# Minibinder design against the transposase RayT

The target is the REP element-mobilizing transposase RayT from Prosthecobacter, possibly a single domain of it.

Target sequence: MPQSLARVVIHTVFSTQGREPVFQNTAFRDELHAYLGGCAKTLDCLPLQIGGVEDHVHLLTTLSRTITIADFVKEVKRVSTAWIQTRGGLFRKFHWQAGYGCFSVSESKVPAVIQYILGQAEHHRQHTFQEELRSILSAHGQAWDERYVWD

Starting binder sequence: GVTLEEFAEMAAGLSPEEAKKLFKEMIENGDFSEDEVVVVLDDDDDDEEEKEEMIEPMFEALIYALQ

This is the structural model for those sequences.
């Protein structure tokens, strides 16, 4: 008997082509994030938190049972590309990169991912990111060392 | 496949750059559990610099999901 989860939560990340920092204007960035949330909602993928910085976006959503991850990303990119290009100027040639990353998020981790996405700009200062990365990796290593017991 | 927790354990003694390199190699080799990680890279390009640029924000997102 197959078991179905009540909902599947995913964290999707993709970047501008060549990591061009086209979203430096924060008012436009906020409009983009709202638009991406609307795209996800239209696909029945409930937006839990949308964010990003000048060259990439983070989408924390549920995944509709009627579409694949690949189809979700493809449609969000297609619709948002069209919308971005209507803004004229340098945006007329806008494209997303062809790839993406998508990570399963357990319900217990959703609040932490929301906090990460909300603090996105601060995490991109290089030394802040390096400090947090080292702390996160050290905490995992410490927990393993402390729990590892010799028979 | 390798889970996110197992990756964190493997990377715990590594510098950030070494951990990023390990992540990239594992993505390219398909080592991660498909239940937890899906990464699609642009296959029609041999440009290693472009692949590196695609990997970095994905690596960052993965690490913060481990909190």
């Amino acid at each position: 008997m197959p078991q179905s989860l009540a909902r599947v939560v995913i964290h999707t990340v993709f970047s501008t082509q060549g990591r061009e920092p086209v979203f430096q204007n924060t008012a436009f960035r906020d409009e983009l994030h709202a638009y991406l949330g609307g795209c996800a909602k239209t696909l029945d993928c409930l937006p839990l938190q949308i964010g990003g910085v000048e060259d990439h976006v983070h989408l924390l959503t549920t995944l509709s049972r009627t579409i694949t991850i690949a189809d979700f990303v493809k449609e969000v990119k297609r619709v948002s590309t069209a919308w971005i290009q209507t803004r004229g100027g340098l945006f007329r040639k806008f494209h997303w990169q062809a790839g993406y990353g998508c990570f399963s998020v357990s319900e217990s981790k959703v609040p932490a991912v929301i906090q990460y996405i909300l603090g996105q700009a601060e995490h991109h200062r290089q030394h802040t990111f390096q400090e947090e990365l080292r702390s996160i990796l050290s905490a995992h290593g410490q927990a393993w060392d402390e729990r590892y017991v010799w028979d | 496949g390798v889970t996110l927790e197992e990756f964190a354990e493997m990377a715990a003694g590594l510098s950030p750059e070494e951990a990023k390199k390990l992540f990239k190699e594992m993505i390219e080799n398909g080592d991660f559990s498909e239940d937890e990680v899906v990464v699609v890279l642009d296959d029609d390009d041999d440009d290693e610099e472009e692949k590196e640029e695609m990997i970095e924000p994905m690596f960052e997102a993965l690490i913060y999901a481990l909190q």

All structures and effects here are computed predictions, and none has been confirmed by experiment.

## Helix 3 and its surroundings

Trial 1 swaps P57->I/Y64->I in binder helix 3, and the variant is predicted to bind better. I57 keeps proline's contact with target H56 and also reaches V13. I64 still packs against target Y116 and F129, but gives up tyrosine's contact with I136 and its hydrogen bonds to H123 and E132. Replacing a proline may steady the helix while adding nonpolar contact, though the credit cannot be divided between the swaps. Both enter the parent sequence.

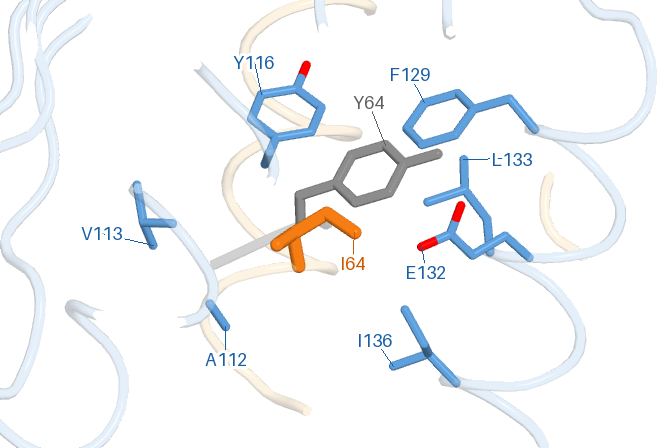
Y64->I near target Y116, F129 and E132, with the old side chain gray, the new one orange and target residues blue. Throughout, dashed lines are the polar contacts of just the one model drawn; the description keeps to bonds found in a majority of the models.

Trial 2, E36->R/A61->D, is predicted to bind far worse. In the parent sequence, binder E36 makes a backbone hydrogen bond with target S104, and A61 lies against target F103 and Y116. The variant has no reliable placement on the target. Burying a carboxylate beside aromatic rings is a plausible cause, but the charge reversal at 36 may also matter.

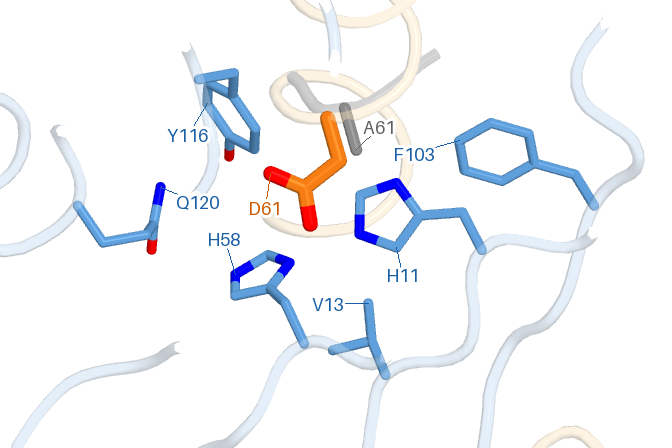
A61->D overlaid on the parent pose, near target F103 and Y116.

With A65->V, trial 3 is predicted to bind worse. Binder A65 only grazes target F103, K109 and V113, whereas valine presses on K109 and the binder shifts. Binder I64 gains target V113 but leaves F129, and binder L66 loses its backbone hydrogen bond to target H140. A branched side chain seems too bulky here, so alanine stays.

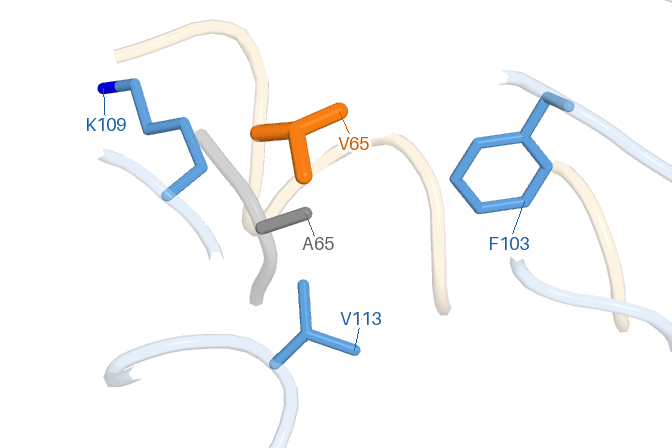
A65->V among target F103, K109 and V113.

Trial 4 introduces E9->K/E60->R and is also predicted to bind worse. K9, in binder helix 1, touches target W144, where glutamate has no lasting contact in the parent sequence. R60 stays on target F129 and trades a hydrogen bond to Y116 for a salt bridge with E132, while binder A61 loses Y116 too. The new ion pair may not repay these losses, though neither swap is tested alone.

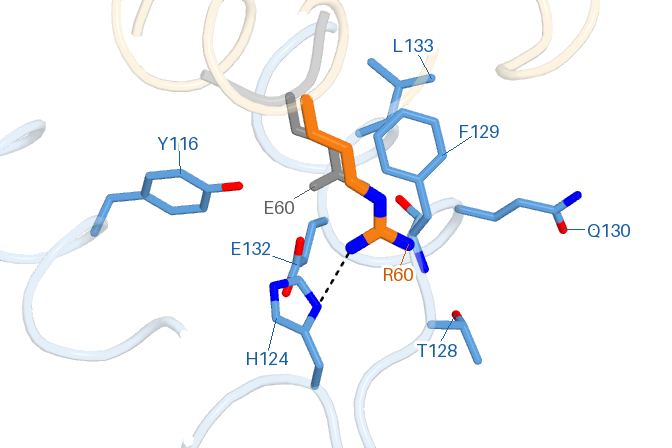
E60->R near target Y116, F129 and E132.

## Helix 1 and the following loop

Trial 5, L14->Q, is predicted to bind better and becomes the parent sequence. Leucine and glutamine alike only brush target L137 from this binder loop, so the contacts do not explain the gain. A polar side chain may simply suit a position that the target leaves uncovered.

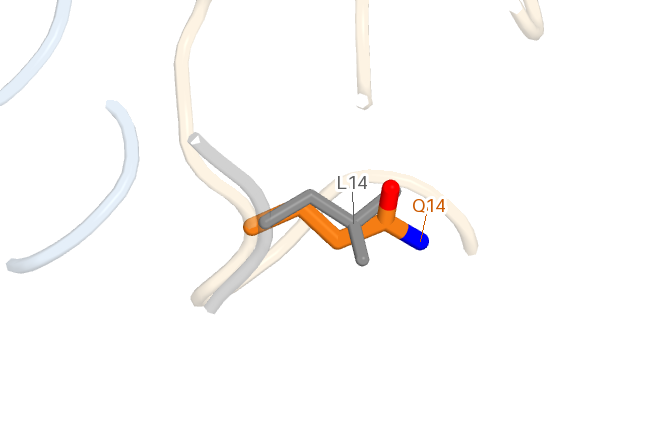
L14->Q, with no target residue close enough to be drawn.

A12->K in trial 6 gives a variant predicted to bind worse. Binder A12 rests on target H140, but lysine finds no steady partner. The neighbours suffer too: binder G13 loses its backbone hydrogen bond with target L137, and binder P16 comes off target R134 and L137. A small side chain probably lets this loop lie close to the target helix.

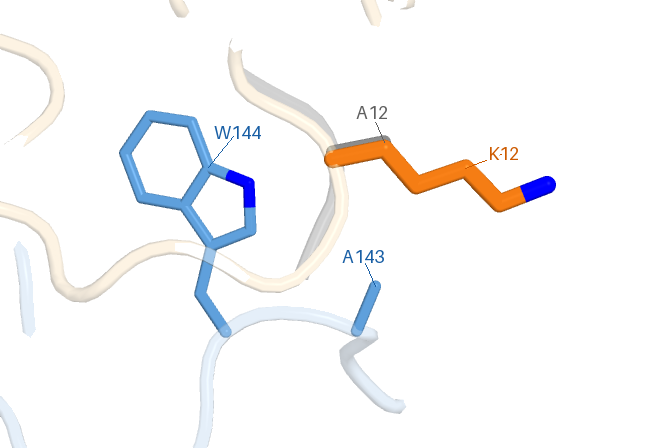
A12->K near target A143 and W144, with the parent binder overlaid on the new pose.

Trial 7 makes the swap E9->D and is predicted to bind about as well as the parent sequence, which is kept. Aspartate touches target W144, where glutamate has no steady contact. Binder A8 gains target H140 while binder L66 loses its hydrogen bond to that histidine. Lysine also reaches W144 in trial 4, so touching this ring seems insufficient by itself.

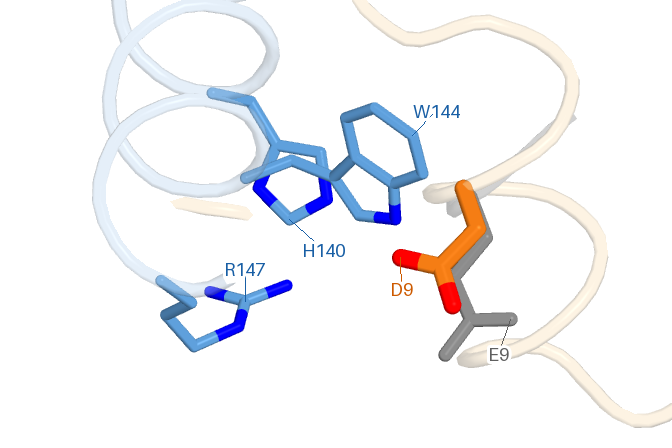
E9->D near target H140, W144 and R147.

## The strand pairing and the face of helix 3

For L62->V, trial 8, the prediction is better binding. Binder L62 hardly meets target F103, yet the shorter valine packs against the ring, and binder M58 now does too. Binder I63 and I64 give up target L137 and L133, respectively. The smaller side chain may let helix 3 settle more closely over F103. V62 is carried forward.

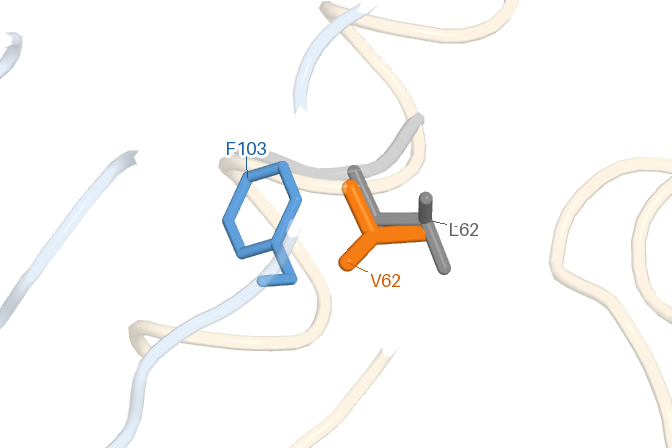
L62->V beside target F103.

Trial 9, V38->Q, is predicted to bind far worse. Binder V38 packs on target Y100 and pairs through its backbone with C102, helping join the binder's strand to the target's. With glutamine, no trustworthy pose emerges, so there are no new contacts to explain the result. It applies to this parent sequence and need not be a general rule for the position.

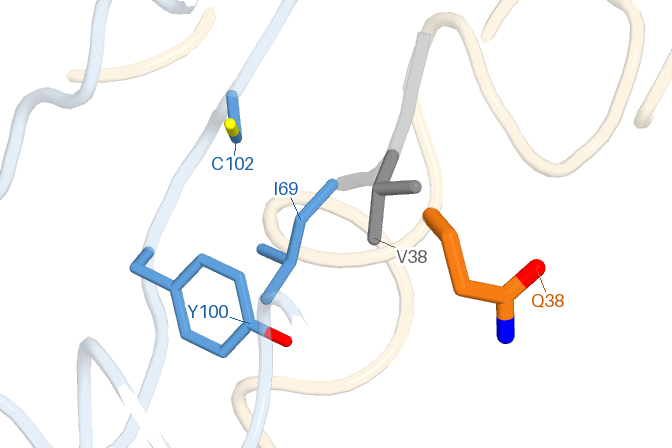
V38->Q overlaid on the parent pose, near target I69, Y100 and C102.

Trial 10 brings M54->L, which is predicted to bind better and joins the parent sequence. Methionine lies on target Y100 and G101; leucine keeps Y100 and reaches V13 instead of G101. Further along helix 3, binder A65 settles on target F103. Leucine is branched and less flexible, which may fit this nonpolar stretch of the target's sheet more snugly.

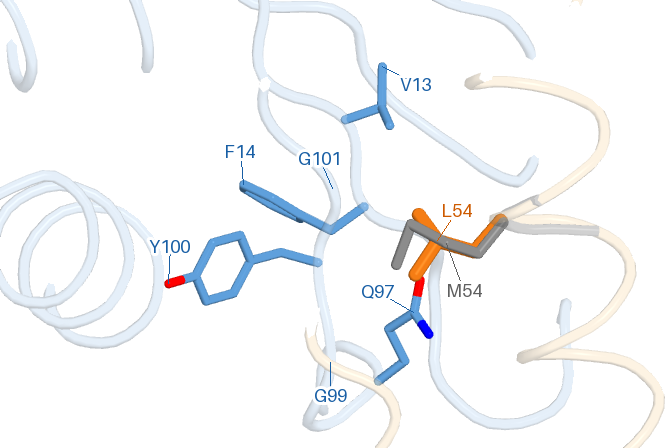
M54->L near target V13, Y100 and G101.

The E36->A variant of trial 11 is predicted to bind worse. Alanine keeps the backbone hydrogen bond with target S104, and binder D35 adds its own. Further away, binder V40 loses target G99 and binder D46 loses its hydrogen bond to target Q97. The local contacts do not explain the decline, although a shift along the strand pairing may contribute.

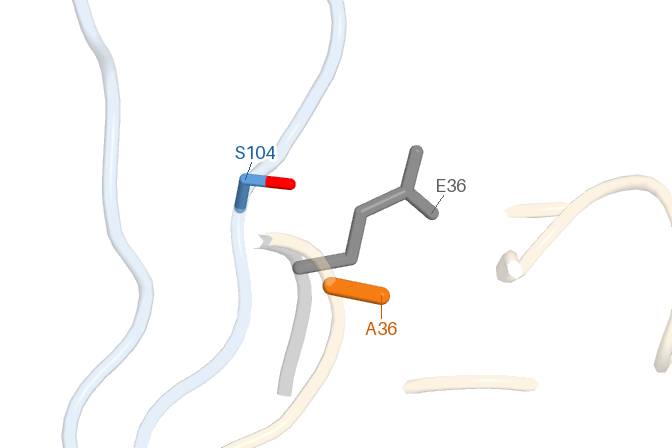
E36->A beside target S104.

Trial 12 combines F59->L/Q67->N and is predicted to bind far worse. L59 packs on target L133, which phenylalanine only skims. At the binder's C-terminus, Q67 packs on target A112 and I136 and has a backbone hydrogen bond to K109, while the shorter N67 is left with glancing contacts. Losing this anchor could be costly, but so could removing the ring at 59, and the trial cannot separate them.

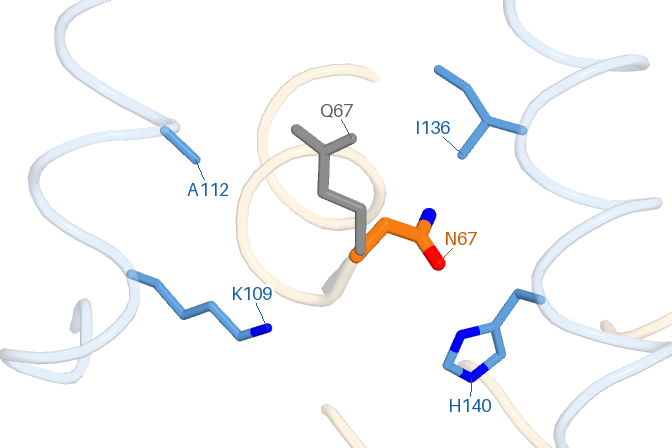
Q67->N among target K109, A112, I136 and H140.

V40->D, in trial 13, is likewise predicted to bind far worse. Binder V40 lies on target G99 and Y100 and forms a backbone hydrogen bond with Y100. Aspartate abandons these for a salt bridge with target K93, and binder D42 leaves target A98. Aspartate is charged and a poor strand former, so it probably undoes this end of the pairing.

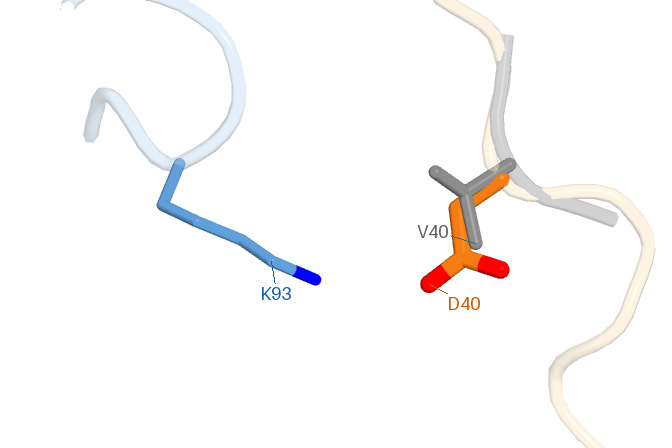
V40->D near target K93, with the parent binder overlaid on the new pose.

Trial 14 tests V40->I/M58->R, and the pair is predicted to bind far worse. Binder M58 normally covers target V13, G101, C102 and F103, with V40 on G99 and Y100, but the variant cannot be placed with confidence. Isoleucine is a mild change, whereas arginine brings a charge to a nonpolar patch. That makes R58 the likelier cause, though it is not isolated.

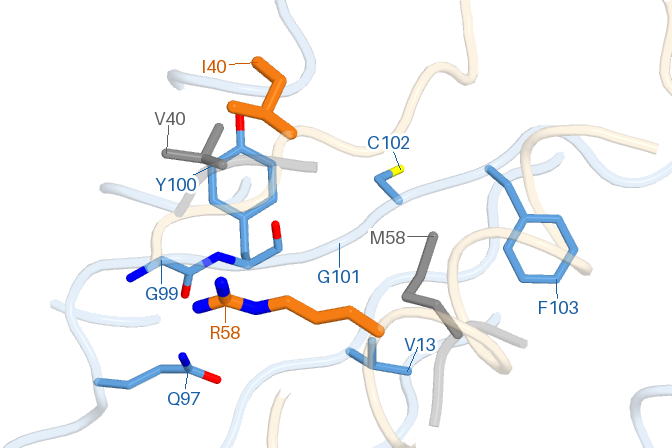
M58->R and V40->I overlaid on the parent pose, near target V13, Y100 and F103.

Trial 15, V40->F/I63->F, is predicted to bind worse. F40 preserves the packing and backbone bond with target Y100 and touches A98 in place of G99. F63 keeps target L133 but loses I136, and binder G13, P16 and A19 all come away from target L137. The strand pairing thus survives a ring at 40, while the ring at 63 may crowd the neighbouring loop and helix 2. Either swap could contribute.

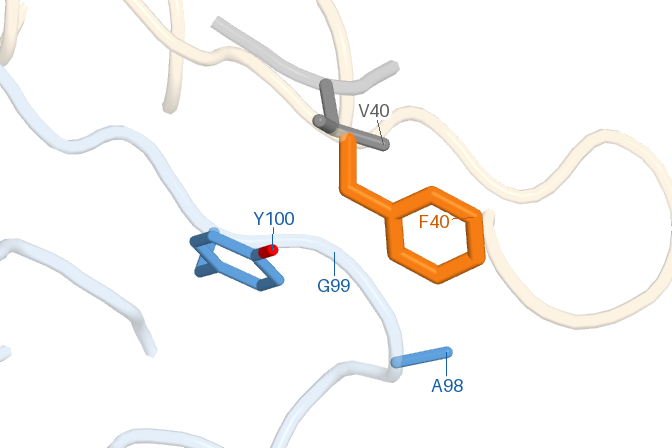
V40->F near target A98, G99 and Y100.

## Around target H56 and the loops beside the sheet

With E53->L, trial 16 leaves predicted binding essentially unchanged, and the parent sequence stays. Binder E53 forms a salt bridge with target R19 and a hydrogen bond with H56, but also sits near the negative charge of D55. Leucine simply packs on R19 and H56. Lost polar bonds may be offset by nonpolar contact and relief from repulsion.

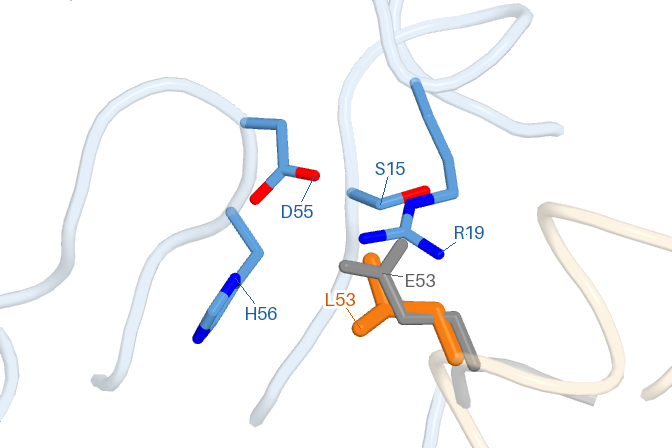
E53->L among target R19, D55 and H56.

Trial 17 pairs P16->N/I57->M and is predicted to bind far worse. P16, in binder helix 2, nestles against target L133, R134 and L137, while asparagine holds none of them. Binder G13 and A19 lose target L137 as well. M57 keeps target H56 but, like the original proline, misses V13. Nonpolar contact is lost at both sites, so either or both may be responsible.

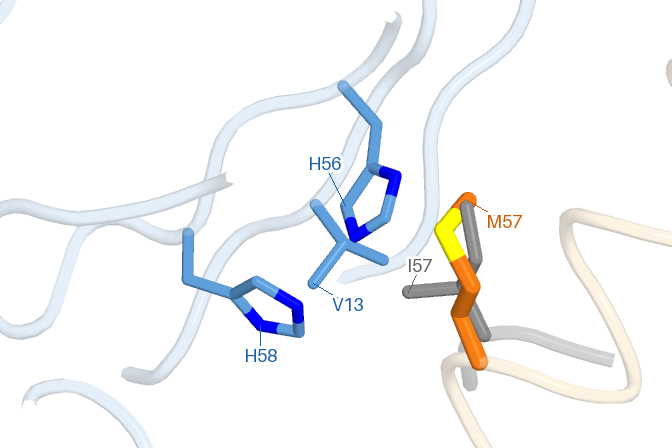
I57->M near target V13, H56 and H58.

Trial 18, V38->Q/D42->G, is predicted to bind better and is carried forward. Q38 keeps the backbone bond with target C102 and packs on I69 instead of Y100. G42 has only a faint contact with target A98 and G99, and binder D45 takes over the packing on A98. Unlike in trial 9, glutamine is now accommodated. Glycine may loosen the loop after the strand, but the parent sequence has also gained L54 since then, so the reversal cannot be assigned to one swap.

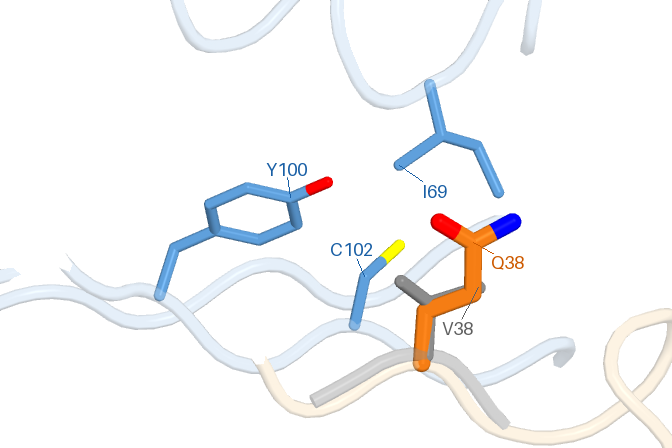
V38->Q near target I69, Y100 and C102.

## What the target wants from a binder

The best design is that of trial 18. It carries L14->Q/V38->Q/D42->G/M54->L/P57->I/L62->V/Y64->I and is predicted to bind far better than the start, with a confidently modelled interface.

Final binder sequence: GVTLEEFAEMAAGQSPEEAKKLFKEMIENGDFSEDEVQVVLGDDDDDEEEKEELIEIMFEAVIIALQ

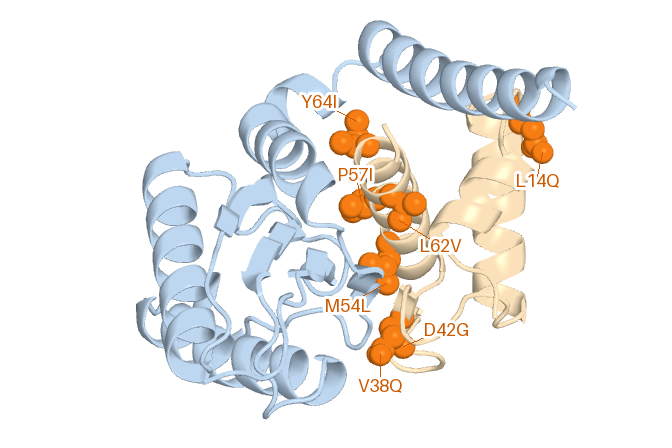
The final complex, with the target pale blue, the binder pale orange and side chains that differ from the start as orange spheres.

The predictions favor a binder that pairs a strand with the target and lays a nonpolar helix beside it. Binder positions 36, 38 and 40 make backbone bonds with target S104, C102 and Y100. Valine suits 40 and glutamate is preferred to alanine at 36, while glutamine at 38 is favored only in the company of G42 and L54.

On helix 3, the predictions favor aliphatic side chains of closely fitted size. Binder L54, I57 and M58 cover target V13 and its surroundings, and the small A61, V62 and A65 lie on target F103. Binder I63 and I64 meet target L133, I136, Y116 and F129, with Q67 holding the end. A further patch uses the compact binder residues A12, G13, P16 and A19 against the target helix bearing L137 and H140. At the margins, binder position 14 prefers glutamine to leucine, 9 accepts either acid, and 53 accepts glutamate or leucine.

The predictions argue against aspartate at binder position 40, lysine at 12 and extra bulk at 65. With less certainty, since these swaps come in pairs, they discourage charges at 58 and 61, a ring at 63, and asparagine at 16 or 67. New salt bridges bring no predicted benefit in the variants that gain them while losing packing or hydrogen bonds.